Substitutions in a minibinder against a plant PB1 domain

An exposed phenylalanine, sharing a helix with lysine and arginine side chains, marks this site on a PB1 domain-containing protein from flowering plants (Mesangiospermae). The binder is a helical miniprotein of 92 residues. All structures and binding outcomes here are computed, not measured.

Target sequence: MAGNKIIAICQLGGEFETGEDGSLSYKGGDAHAIDVDDQMKFNDFKTEVAEMFNCSFNTVSLKYFLPGNKKTLITISNDKDLQRMIKFNRDSVTTDVFVILEEIVERDVSNMPASR

Starting binder: SELAETRAAVEELEGLIAELEELFEEVGEDSADARDRKRGVKYSKEEIAEYFEVLKDPNADEDPADFRRFLGQFIPAFKEIRADLRRRLRAQ

Each mutant is made from and compared with the template, meaning the best design so far. Target residues are labelled as such, and all others are the binder's.

1. R39→Q is predicted to be tolerated, and the template stays. This helix 2 arginine only grazes target D21 and S23, and glutamine finds no lasting partner, so there is probably little to lose in this pose.

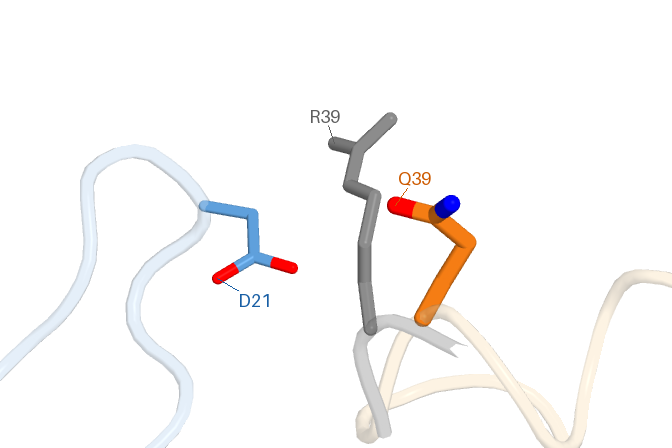
R39→Q beside target D21, with the old side chain gray, the new one orange and target residues blue. These views use one predicted model apiece and draw its polar contacts as dashes; some don't hold up in repeat predictions, and the text doesn't count them.

2. F74→L ranks far better and becomes the template. From helix 3, phenylalanine rests against target L66, I74 and F88, while leucine keeps only target L66 and F88. The binder shifts, bringing K42 onto target P67 and E62 onto target K80, and D66 loses its salt bridge to target R84. A smaller hydrophobic side chain may let the helix settle more comfortably.

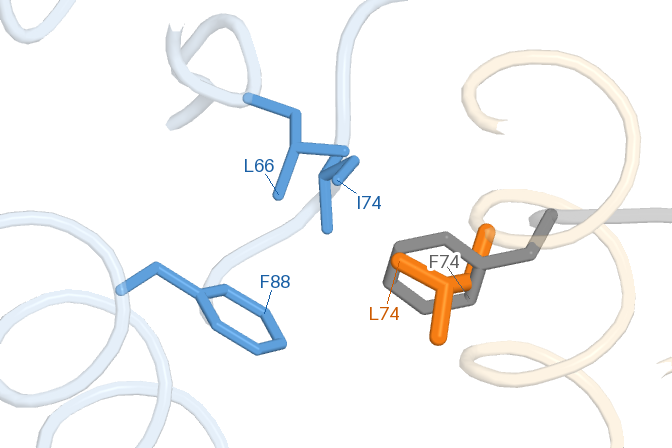
F74→L with target L66, I74 and F88.

3. With E62→Y, predicted affinity is much lower. The loop glutamate lies against target K80 and forms a salt bridge with target R84, despite the like charge of target D81 nearby. Tyrosine merely brushes target K80, and the pose moves. This basic patch seems to prefer an acid.

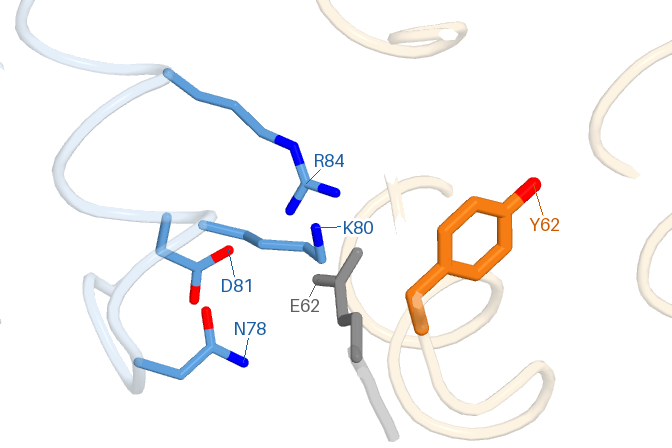
E62→Y with target N78, K80, D81 and R84.

4. V41→L and Y43→E together are predicted to be highly advantageous, and both enter the template. Neither helix 2 position holds a steady contact just beforehand, and L41 still has none. E43, however, lies against target F88 and pairs with target R90. The binder repositions, with D36 meeting target P67 and R37 hydrogen bonding to the backbone of target G68. The new charge pair is a plausible cause, but neither substitution is tested alone.

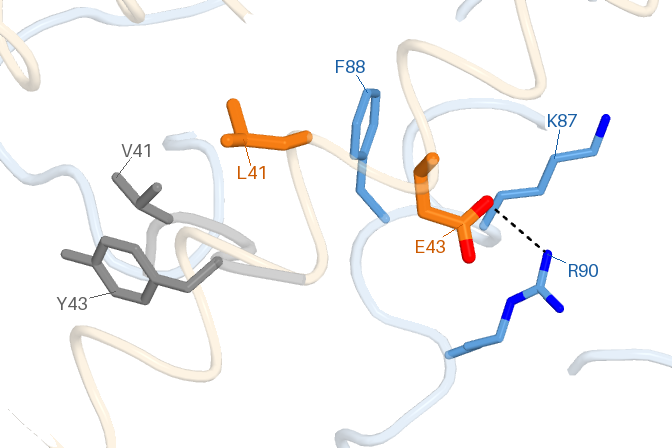
Y43→E and V41→L with target K87, F88 and R90, the old binder overlaid on the new pose.

5. The mutant carrying F67→M and E80→R, both in helix 3, ranks far worse. Position 67 skims target R84 either way. E80 rests on target K71, whereas R80 hydrogen bonds to target T72, and the salt bridge from R39 to target D91 disappears. A positive charge near the target lysine may be unfavorable, though either substitution could be responsible.

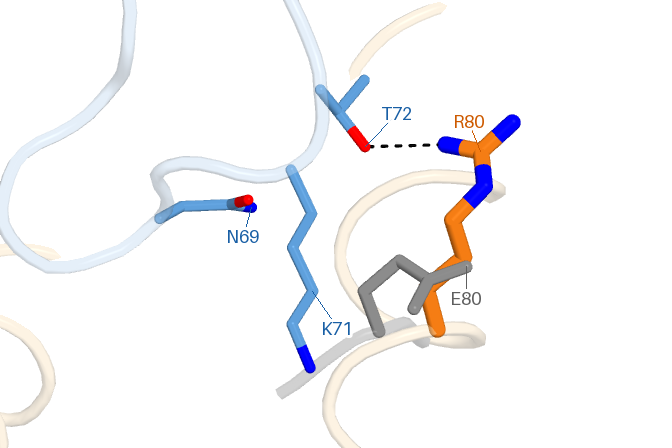
E80→R with target N69, K71 and T72.

6. R69→T leaves the design much less likely to bind, by the model. Arginine reaches from helix 3 to form a salt bridge with target D81, although this brings it near target R84. Threonine, short and neutral, makes no stable contact, suggesting that reach, charge or both matter.

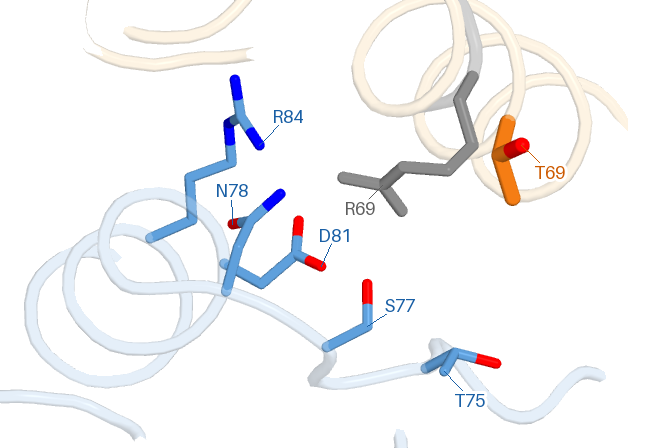
R69→T with target S77, N78, D81 and R84.

7. Combining E50→P with I81→T is predicted to be very damaging. Proline removes the salt bridge between E50 and target K87, and it may also distort helix 2. Position 81, in helix 3, is only marginally in touch with target N69 before and after. Proline is the likelier culprit, but this pair cannot establish that.

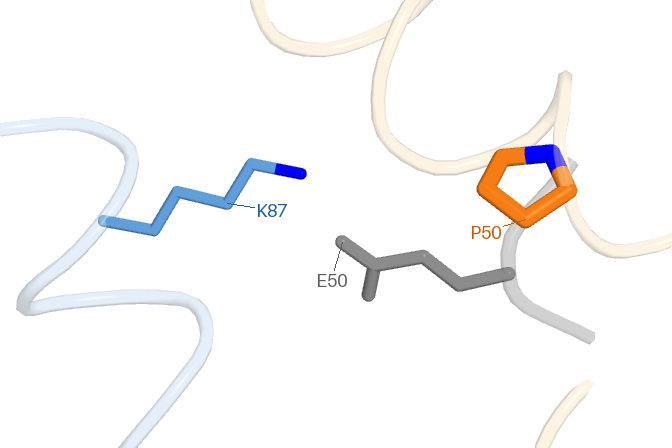
E50→P with target K87.

8. E43→Y plus Q73→L gives far lower predicted affinity. Position 43 gives up target F88 and R90 for faint contact with target G68 and N69. In helix 3, position 73 loses its hydrogen bond to the backbone of target T75. The pose changes, and D36 and R37 leave the target loop. Both lost polar interactions could contribute.

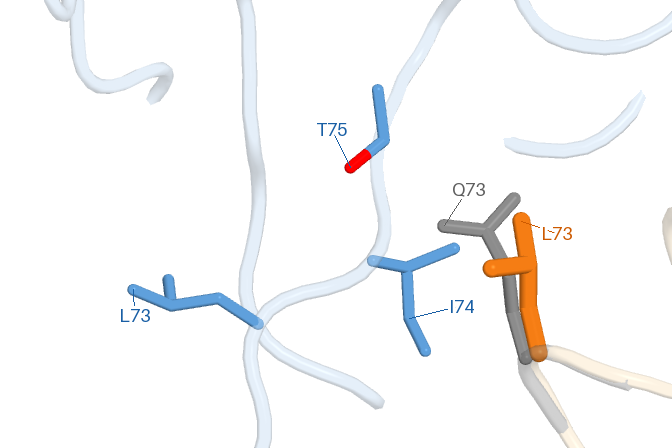
Q73→L with target L73, I74 and T75.

9. R69→K ranks worse. Lysine preserves the charge but hydrogen bonds to target S77 instead of pairing with target D81. The setback is smaller than with threonine, so a long cation may partly substitute, with arginine's broad guanidinium group fitting better.

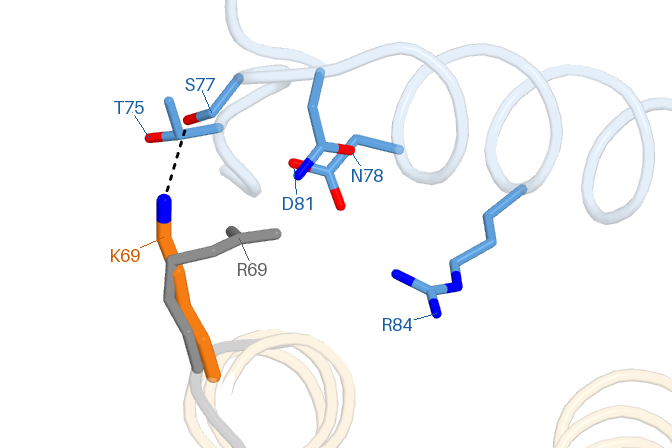
R69→K with target S77, N78, D81 and R84.

10. S44→A with E80→D leaves the ranking about level, and neither is carried forward. Serine and alanine at this helix 2 position both just skirt target F88. D80 stays against target K71 and adds a hydrogen bond to target T72, so a shorter acid appears adequate.

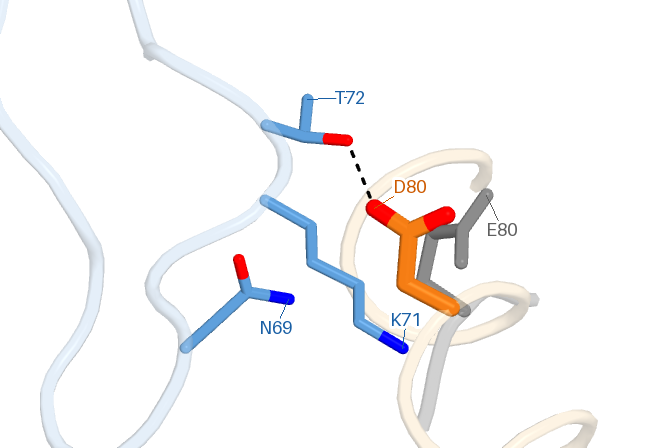
E80→D with target N69, K71 and T72.

11. After F70→V, the model finds binding far less likely. The helix 3 phenylalanine spans target R84 and F88, while valine reaches only the arginine. Losing the aromatic packing probably explains the drop, and valine's weak preference for helices may add to it.

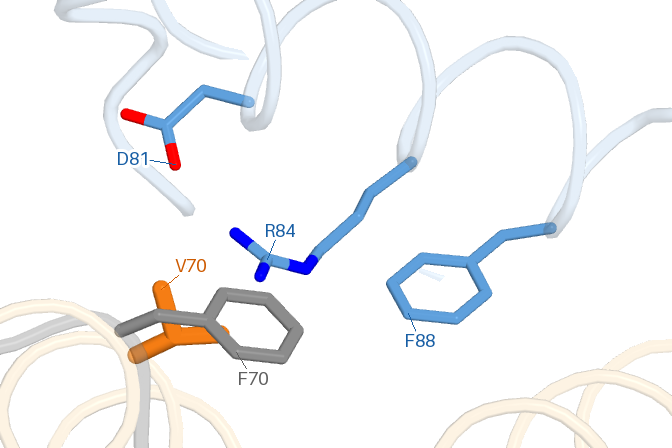
F70→V with target D81, R84 and F88.

12. Q73→L alone is predicted to be strongly damaging. Leucine still sits against target I74 and T75, but cannot make glutamine's hydrogen bond to the backbone of target T75. With no contact changes elsewhere, that bond is the likely reason. This substitution could also suffice to explain mutant 8.

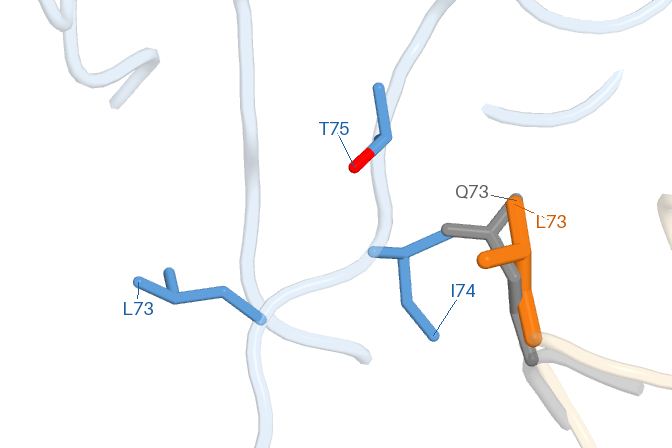
Q73→L beside target L73, I74 and T75.

13. F67→Y ranks much worse. Either ring makes only glancing contact with target R84, so the local contacts do not explain the result. Elsewhere, E62 switches its salt bridge from target K80 to target R84, and L74 leaves target F88. The added hydroxyl may act indirectly.

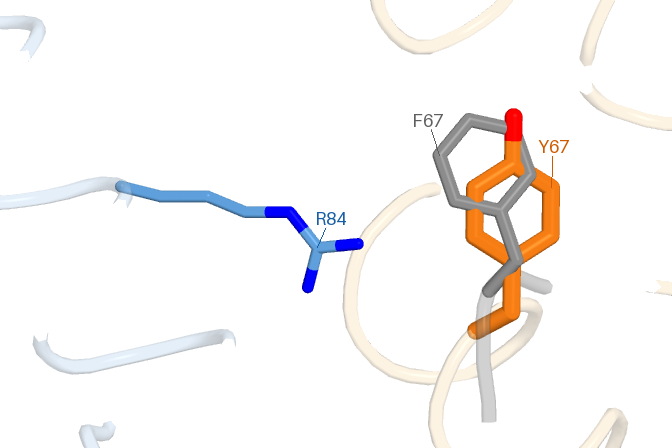
F67→Y with target R84.

14. For E50→M, predicted affinity is sharply lower. The salt bridge to target K87 goes, and methionine gains no steady contact in return. Because methionine suits helices, the missing charge is a more economical explanation than helix distortion, and it fits the proline mutant too.

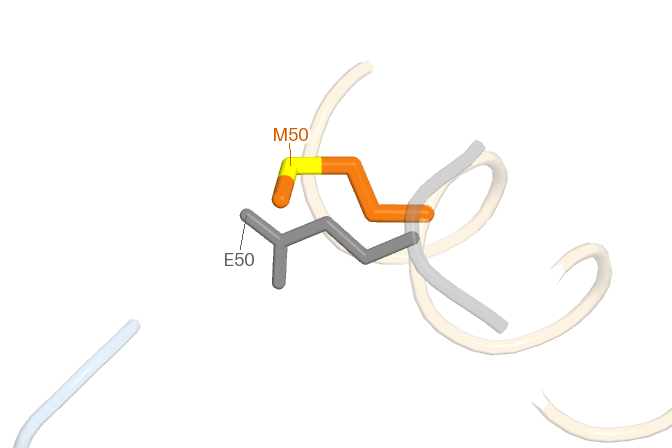
E50→M, with the old binder overlaid on the new pose and no target residue near enough to draw.

15. E47→L is predicted to be tolerated, leaving the template unchanged. The helix 2 glutamate forms salt bridges with target R84 and K87, whereas leucine nestles against target K87 and F88. E50 gains a salt bridge to target R90, while D36 and R37 lose their loop contacts. The new packing and pairing seem to offset the losses.

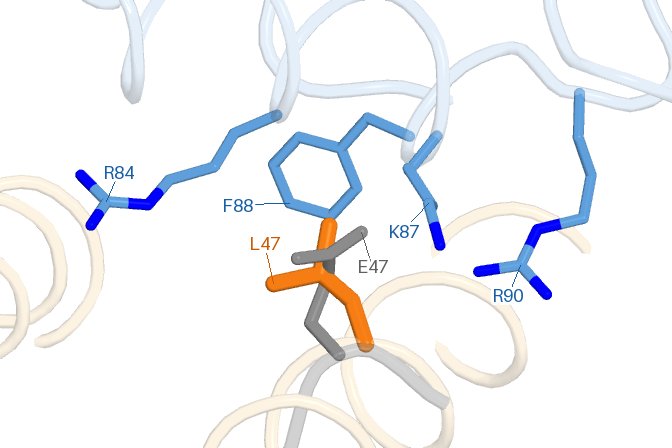
E47→L with target R84, K87, F88 and R90, the old binder overlaid on the new pose.

16. D66→A ranks about the same and is not kept. The hydrogen bond from helix 3 to target N78 gives way to light contact with target S77 and N78. R69 trades target D81 for target S77, L74 leaves target F88, and F70 gains target I74. Those lost contacts therefore appear replaceable when others form.

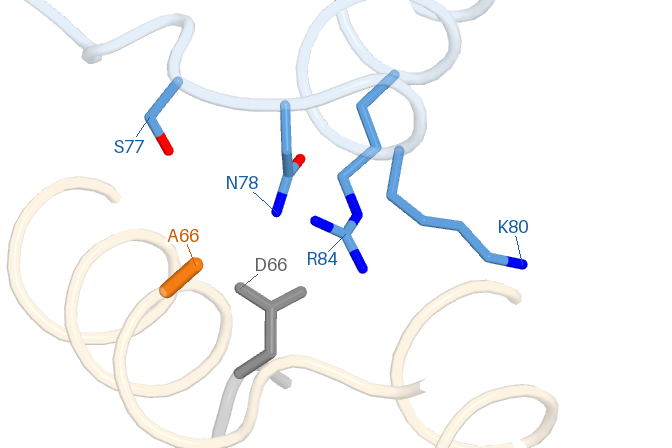
D66→A with target S77, N78, K80 and R84.

The best design overall is mutant 4, which carries V41→L, Y43→E and F74→L. It ranks far better than the start, and its interface is predicted with confidence.

Final binder: SELAETRAAVEELEGLIAELEELFEEVGEDSADARDRKRGLKESKEEIAEYFEVLKDPNADEDPADFRRFLGQLIPAFKEIRADLRRRLRAQ

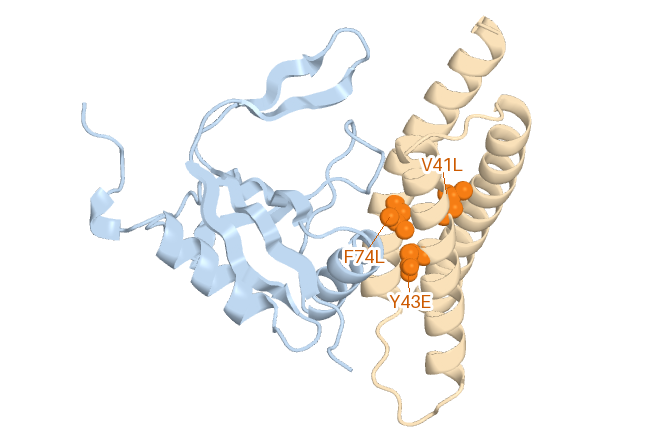
The final complex, with the target pale blue, the binder pale orange and side chains that differ from the start as orange spheres.

For this target, the predictions favor a hydrophobic center on helix 3: an aromatic ring at position 70 against target R84 and F88, and leucine in preference to phenylalanine at 74, beside target L66. Alongside these, they favor glutamine at 73 to bond with the backbone of target T75, and arginine at 69 near target D81. Acids suit the basic rim, with E50 facing target K87 and E62 facing target K80. E43 probably helps at target R90, though its effect is never isolated.

Positions 44, 47 and 66 accept the substitutions tried, and 80 accepts a shorter acid. The predictions argue against removing the charge at 50 or 62, shortening R69, shrinking F70, making 73 nonpolar or adding a hydroxyl to F67.